Side-chain replacements in a nanobody against a YgjP-like metallopeptidase domain

The surface covered by the nanobody is mostly helical: an alanine-rich stretch near the target's N-terminus, together with residues from later helices and adjoining loops. The target is a YgjP-like metallopeptidase domain-containing protein from Eubacteriales. All structures here, and all judgments of whether binding rises, falls or holds, are computed rather than measured.

Target sequence: MLRARAKRELPARVAAYAAAMGVTPAGVRITSARTRFGSCNARNSLCFSCYLMANAQPAIDYVIVHELAHIRHKNHSAAFWAEVAKVFPDYRTRRAMLFMPALEKETM

Starting nanobody sequence: QVQLVESGGGLVQAGGSLRLSCAASGSTSGIVIMGWYRQAPGKQRELVAAIVGNTRINYADSVKGRFTLSRDNAKNTVYLQMNSLKPEDTAVYYCNVLSVTSYWGQGTQVTVSS

In silico complex, binder last:
Amino acid sequence: MLRARAKRELPARVAAYAAAMGVTPAGVRITSARTRFGSCNARNSLCFSCYLMANAQPAIDYVIVHELAHIRHKNHSAAFWAEVAKVFPDYRTRRAMLFMPALEKETM
Amino acid sequence: QVQLVESGGGLVQAGGSLRLSCAASGSTSGIVIMGWYRQAPGKQRELVAAIVGNTRINYADSVKGRFTLSRDNAKNTVYLQMNSLKPEDTAVYYCNVLSVTSYWGQGTQVTVSS
């Protein structure tokens, strides 16, 4: 359920934020990682955990913007956070909403 | 659950101006991006301008300095002021809104004659 929903919803949503932020990801992939919600590699390919989809939309959107901001800054410097804050000044609140769901709570 | 009403397109001479508007209604509380795309015949749809949140506006390089995007949050409406129009600006202009999903207007034709 979460993987199918992530594959259906995330690529288009990432594309919309990417356009608005003026960046171009090389690709978007969905994984089942439990150690992180997203990543951006040196070639600007993005990955998102399907478990991200268990979160509220404001938190999902924060993760999308976080990974897109890595296209400009491959670190967590002040410049990186400035890039995130231009989109979501409330990013700290959104980040605090994130949770990794337990496996036994994954239902249809 | 978001309806978009576009207006302001038409025929104008090169060097002229047009103002497009797009009013969003329905379930508008979750809107995070509003903007405009355009598609000329035989070309792919391209971003013209978009605002994310209340503070970040991105413009296509081809329109910077000539087009201005503004937003009226109380009305959930965006405006595209298009100045110094060129024949290459001729396209169908689509309002785009991101909320739960992406919503598109029906498009408004802008034609710039030389």
């Amino acid at each position: 359920m979460l993987r199918a929903r992530a594959k259906r919803e995330l690529p288009a949503r990432v594309a919309a934020y990417a356009a608005a932020m003026g960046v171009t990801p090389a690709g978007v992939r969905i994984t089942s990682a439990r150690t992180r919600f997203g990543s951006c590699n040196a070639r600007n390919s993005l990955c998102f955990s399907c478990y991200l989809m268990a979160n509220a939309q404001p938190a999902i959107d924060y993760v999308i913007v976080h990974e897109l901001a890595h296209i400009r800054h491959k670190n967590h410097s002040a410049a990186f956070w400035a890039e995130v804050a231009k989109v979501f000044p409330d990013y700290r609140t959104r980040r605090a909403m994130l949770f990794m769901p337990a496996l036994e709570k994954e239902t249809m | 659950q978001v309806q978009l009403v576009e207006s302001g397109g038409g025929l104008v001479q090169a060097g002229g101006s047009l103002r497009l508007s797009c009013a969003a209604s329905g379930s508008t509380s979750g809107i995070v991006i509003m903007g405009w795309y355009r598609q000329a015949p035989g070309k792919q749809r391209e971003l013209v301008a978009a605002i994310v949140g209340n503070t970040r506006i991105n413009y296509a390089d081809s329109v910077k300095g000539r087009f201005t995007l503004s937003r009226d949050n109380a009305k959930n409406t965006v405006y595209l002021q298009m100045n110094s129009l060129k024949p290459e600006d001729t396209a169908v202009y689509y309002c785009n809104v991101l909320s739960v999903t992406s919503y598109w207007g029906q498009g408004t034709q802008v034609t710039v004659s030389s």

Numbering is sequential along each chain, with no antibody scheme applied. Initially, the binder's CDR1 lies over target Ala16, Tyr17 and Ala20, and framework Leu47 rests on target Ala19. CDR2 extends from this helix to target Lys86 and Val87, while CDR3 meets target Arg13. Every replacement is in the binder. Each mutant is built on, and compared with, the reference, meaning the best design so far.

Val32Met+Leu98Asp alters a CDR1 valine lying against target Tyr17 and a CDR3 leucine touching target Arg13, Ala16 and Tyr17. The mutant's predicted binding falls far short of the starting design's. No reliable complex emerges. A carboxylate on a largely nonpolar patch may be costly even beside an arginine, but the longer methionine could also be responsible.

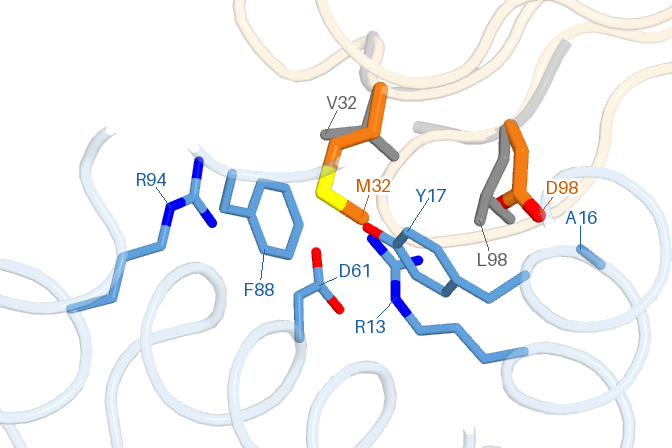
Val32Met+Leu98Asp laid onto the earlier pose near target Arg13, Ala16 and Tyr17, with old side chains gray, new ones orange and target residues blue. In every panel, a dashed line is a polar contact in that particular model; the text counts only contacts that most of the models share.

Arg56Gln replaces a CDR2 arginine that touches target Met21 and Lys86, hydrogen-bonds to the Met21 backbone and forms a salt bridge with Glu83, while lying near target Arg72. The predicted affinity exceeds that of the reference, and the mutant takes its place. Gln56 keeps only the Lys86 contact. Removing a positive charge from beside Arg72 and Lys86 plausibly outweighs the lost salt bridge.

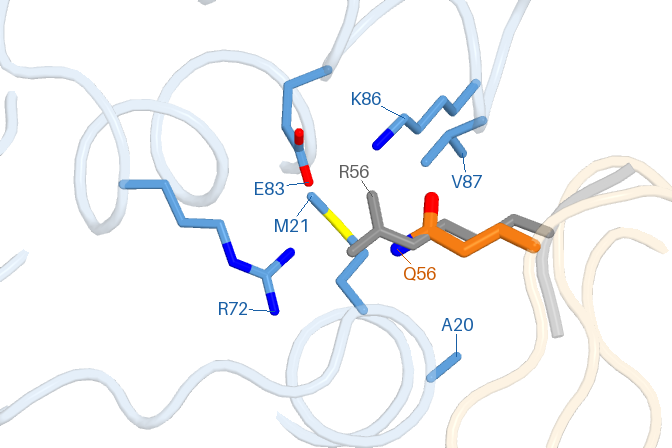
Arg56Gln with target Met21, Arg72, Glu83 and Lys86.

Ile33Asn+Thr101Ala changes an isoleucine seated on target Ala16, Tyr17 and Ala20, and a CDR3 threonine that just grazes target Arg13. In the model, the mutant behaves as a severely compromised binder and has no well-defined position on the target. Placing a polar amide on that hydrophobic patch is the likelier cause, although the replacements are not tested separately.

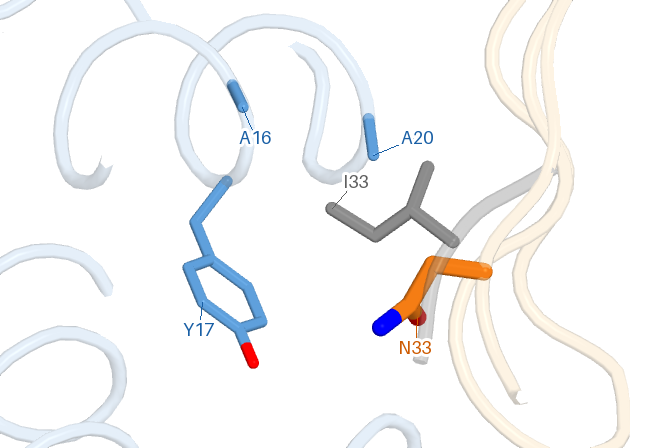
Ile33Asn laid onto the earlier pose, with target Ala16, Tyr17 and Ala20.

Ser99Arg affects a CDR3 residue whose backbone hydrogen-bonds to target Arg13. Predicted binding goes down sharply. That bond survives, but binder Leu47 leaves target Ala19, and binder Asn58 shifts its hydrogen bond from the Ala19 backbone to that of Ala20 and touches Met21. Repulsion from Arg13 may displace the binder, though the contacts do not establish this.

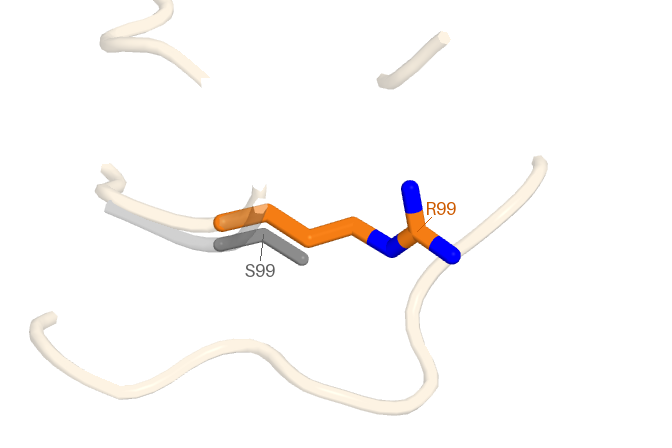
Ser99Arg, with no target residue near enough to be drawn.

Ser99Ala+Val100Leu changes two neighbors that both hold target Arg13 through their backbones. The pair is predicted to help binding and enters the reference. Both hydrogen bonds persist, and Leu100 now reaches target Gln57. The longer leucine may supply useful packing, but its share cannot be separated from that of Ala99.

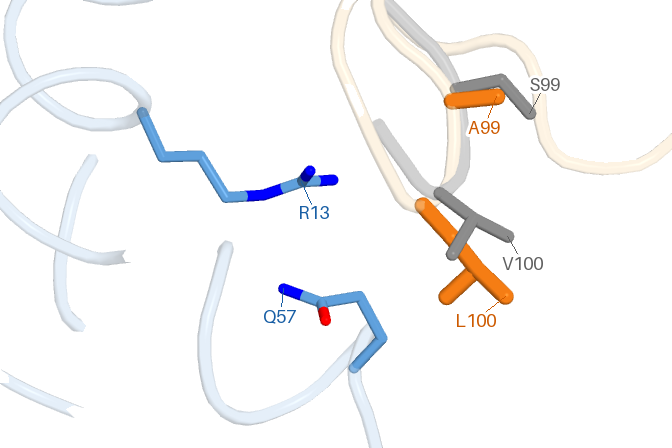
Ser99Ala+Val100Leu with target Arg13 and Gln57.

Gln56Trp+Asn58Tyr replaces the glutamine against target Lys86 and a CDR2 asparagine that touches target Ala20 and hydrogen-bonds to the Ala19 backbone. In predicted binding, the mutant underperforms the reference by a wide margin. Its placement on the target is unresolved. Two aromatic rings may be too bulky here, and tyrosine is unlikely to reproduce the short amide's hydrogen bond.

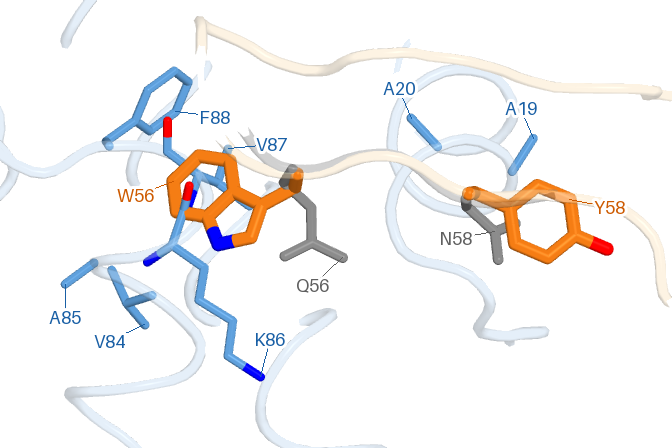
Gln56Trp+Asn58Tyr laid onto the earlier pose, with target Ala19, Ala20, Lys86 and Val87.

Leu98Tyr+Leu100Asn exchanges two leucines, the first lying on target Arg13 and Tyr17, the second bonded to Arg13 and touching Gln57. The computed affinity trails far behind that of the reference. Tyr98 hydrogen-bonds to the Arg13 backbone and touches Arg13 and Ala16, whereas Asn100 makes no lasting contact. Binder Thr55 and Gln56 gain contacts with target Lys86, Val87 and Pro89, but binder Leu47 and Asn58 lose their hold on target Ala19 and Ala20. The binder appears to tilt away from one side of its site.

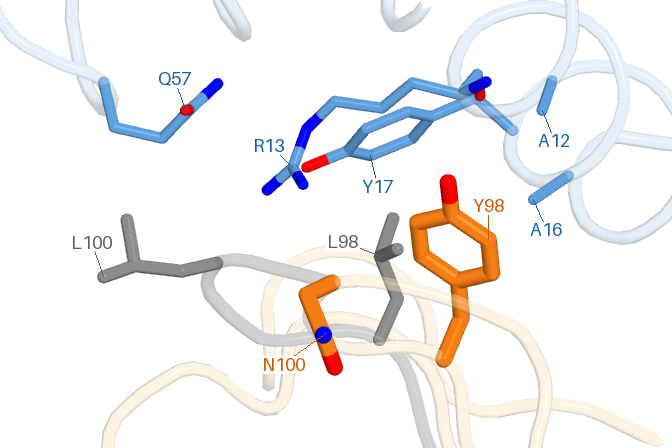
Leu98Tyr+Leu100Asn with target Arg13, Ala16, Tyr17 and Gln57.

Thr55Ser removes a methyl group from a CDR2 residue that only brushes target Lys86. The mutant is modelled as a binder equivalent to the reference, which is retained. Serine makes the same marginal contact, suggesting that the methyl contributes little.

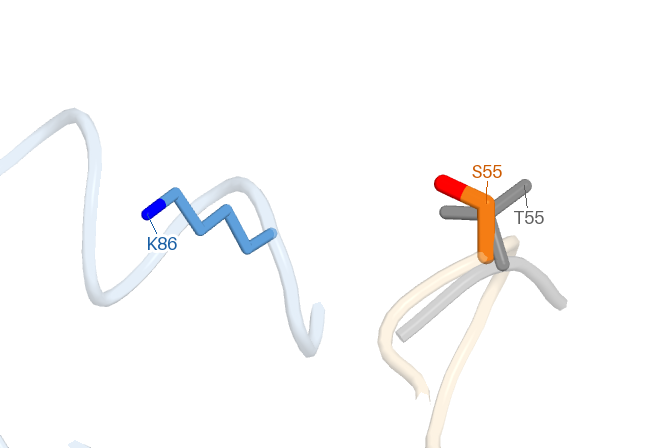
Thr55Ser with target Lys86.

Val32Phe+Ile33Leu alters both CDR1 residues that touch target Tyr17, the second of which also covers Ala16 and Ala20. Predicted binding drops steeply, and no dependable binding geometry is found. Both new residues are hydrophobic, so shape is the probable difficulty, whether the bulk of phenylalanine or the different branching of leucine.

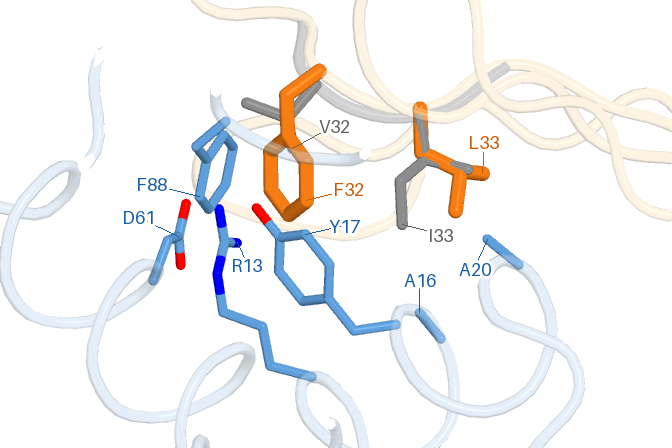
Val32Phe+Ile33Leu laid onto the earlier pose, with target Ala16, Tyr17, Ala20 and Phe88.

Val32Ile+Asn58Trp changes the valine on target Tyr17 and the asparagine on target Ala19 and Ala20. The combination badly hurts computed binding and yields no convincing complex. Tryptophan is the more drastic change and may not fit against the helix, but an effect of isoleucine is not excluded.

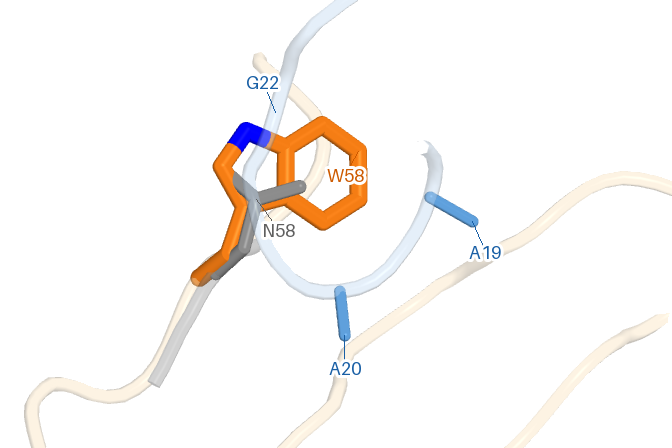
Asn58Trp laid onto the earlier pose, with target Ala19, Ala20 and Gly22.

Val32Thr puts a hydroxyl in place of one methyl on the valine beside target Tyr17. The mutant's predicted binding parallels that of the reference, and it is not carried forward. Thr32 hydrogen-bonds to Tyr17 and lies against both it and target Phe88. Threonine preserves valine's shape, and the new bond may just repay the cost of shielding a polar group from water.

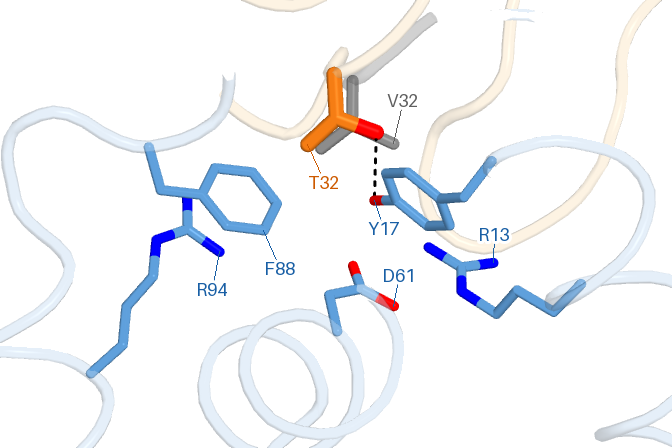
Val32Thr with target Tyr17 and Phe88.

Asn54Pro replaces a CDR2 residue that has no persistent contact with the target. The predicted affinity surpasses that of the reference, so the proline is adopted. Its ring rests on target Pro89, adding a nonpolar contact and perhaps stiffening the loop.

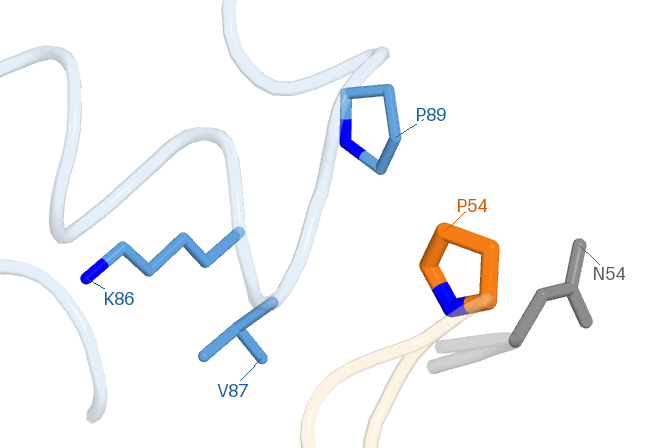
Asn54Pro with target Lys86, Val87 and Pro89.

Pro54Lys exchanges that ring on target Pro89 for a long, charged chain. The mutant behaves computationally as a weaker binder. Lys54, like the original asparagine, finds no stable partner, which supports the value of a compact nonpolar group here.

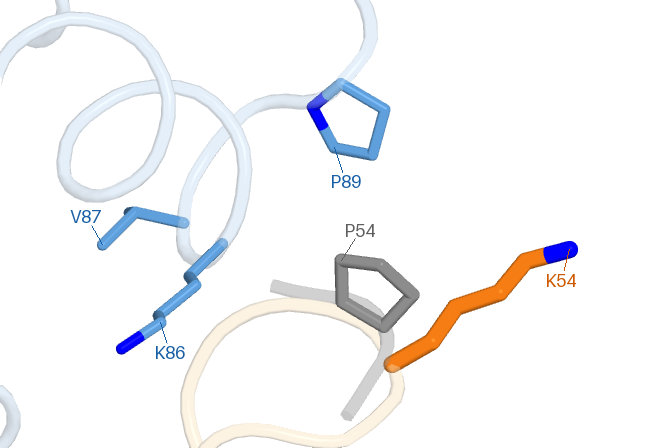
Pro54Lys with target Lys86, Val87 and Pro89.

Gln56Leu replaces the amide that lies against target Lys86. Predicted binding stays put, and glutamine is kept. Leu56 touches target Met21 as well as Lys86. That two uncharged residues perform alike fits the idea that arginine's charge was the liability.

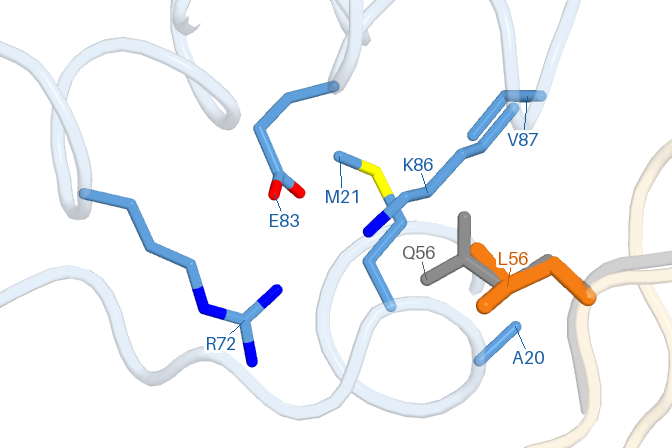
Gln56Leu with target Met21, Arg72, Glu83 and Lys86.

Ala50Trp+Leu100Gln changes a CDR2 alanine facing target Ala20 and the leucine that meets target Arg13 and Gln57. The pair is predicted to hurt binding greatly, and the model gives no trustworthy arrangement of the two proteins. Two alanines in contact probably leave no room for an indole ring, though losing the leucine may also matter.

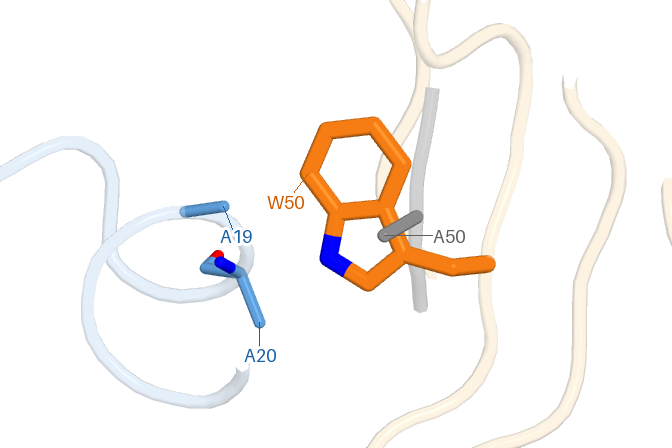
Ala50Trp with target Ala19 and Ala20.

Val52Ala+Pro54Ala trims a CDR2 valine touching target Tyr17, Ala20 and Val87, along with the proline on target Pro89. The mutant outperforms the reference in predicted binding and replaces it. Ala52 only skims the target, and binder Leu98 loses target Tyr17. However, Ala54 keeps the Pro89 contact and forms a backbone-to-backbone hydrogen bond with Val87. Binder Thr55 gains hydrogen bonds to the target's Lys86 backbone, and binder Gln56 gains one to the Ala20 backbone. Smaller side chains may let the loop settle close enough for the main chains to pair.

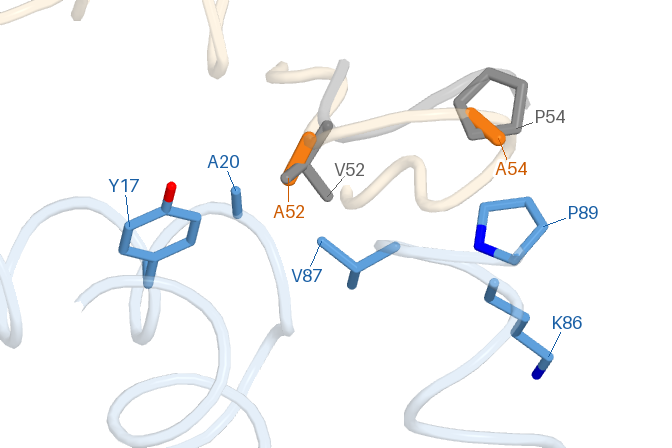
Val52Ala+Pro54Ala with target Tyr17, Ala20, Val87 and Pro89.

Gln56Lys replaces a glutamine that now touches target Met21, Lys86 and Val87 and hydrogen-bonds to the backbones of Ala20 and Lys86. The computed affinity falls far below that of the reference. Lys56 merely grazes Ala20, although binder Leu98 regains target Tyr17. As with arginine, a positive charge seems unwelcome near target Arg72 and Lys86.

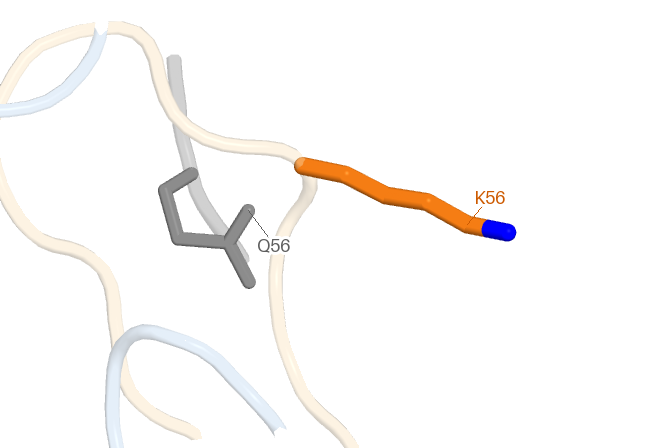
Gln56Lys, with the old binder laid onto the new pose and no target residue near enough to be drawn.

Ala54Pro+Thr55Ser alters the alanine that meets target Val87 and Pro89 and the threonine bonded to the target's Lys86 backbone. The mutant is predicted to be an equivalent binder, and the reference stands. Proline, lacking an amide hydrogen, loses the Val87 bond but still touches Pro89. Ser55 keeps the Lys86 bonds, and binder Leu98 again touches target Tyr17. The Val87 bond thus seems dispensable, hinting that Ala52 contributes to the earlier gain, although it is never tested alone.

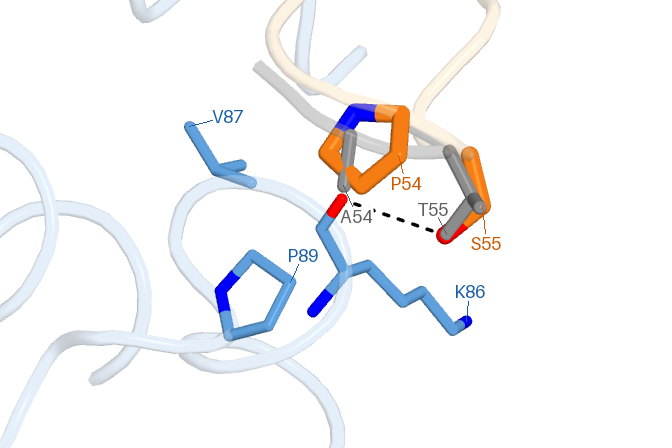
Ala54Pro+Thr55Ser with target Lys86, Val87 and Pro89.

The best design overall carries Val52Ala+Asn54Ala+Arg56Gln+Ser99Ala+Val100Leu. It is predicted to bind far better than the starting nanobody, and its interface is modelled with confidence.

Final nanobody sequence: QVQLVESGGGLVQAGGSLRLSCAASGSTSGIVIMGWYRQAPGKQRELVAAIAGATQINYADSVKGRFTLSRDNAKNTVYLQMNSLKPEDTAVYYCNVLALTSYWGQGTQVTVSS

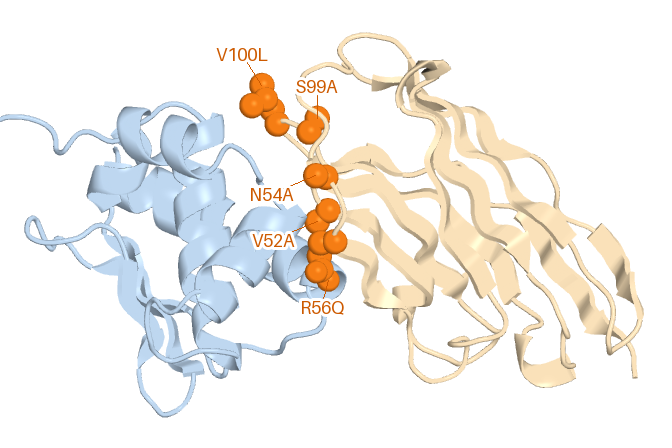
The final complex, with the target pale blue, the binder pale orange and side chains that differ from the start as orange spheres.

The predictions favor a close, modestly sized binder surface over target Ala16, Tyr17, Ala19 and Ala20: valine or threonine at 32, with Ile33, Leu47, Ala50 and the backbone-bonding Asn58 retained. Along target Lys86, Val87 and Pro89, they favor a compact CDR2 that pairs with the target's main chain, with alanine at 52, alanine or proline at 54, threonine or serine at 55, and an uncharged residue such as glutamine at 56. In CDR3, the favored set is Leu98, Ala99 and Leu100, which holds target Arg13 largely through backbone bonds and reaches Gln57.

The clearest predicted liability is a positive charge at binder position 54, 56 or 99. Aromatic residues at 32, 50, 56, 58 or 98, and polar ones at 33, 98 or 100, also appear best avoided, though that evidence comes only from paired replacements.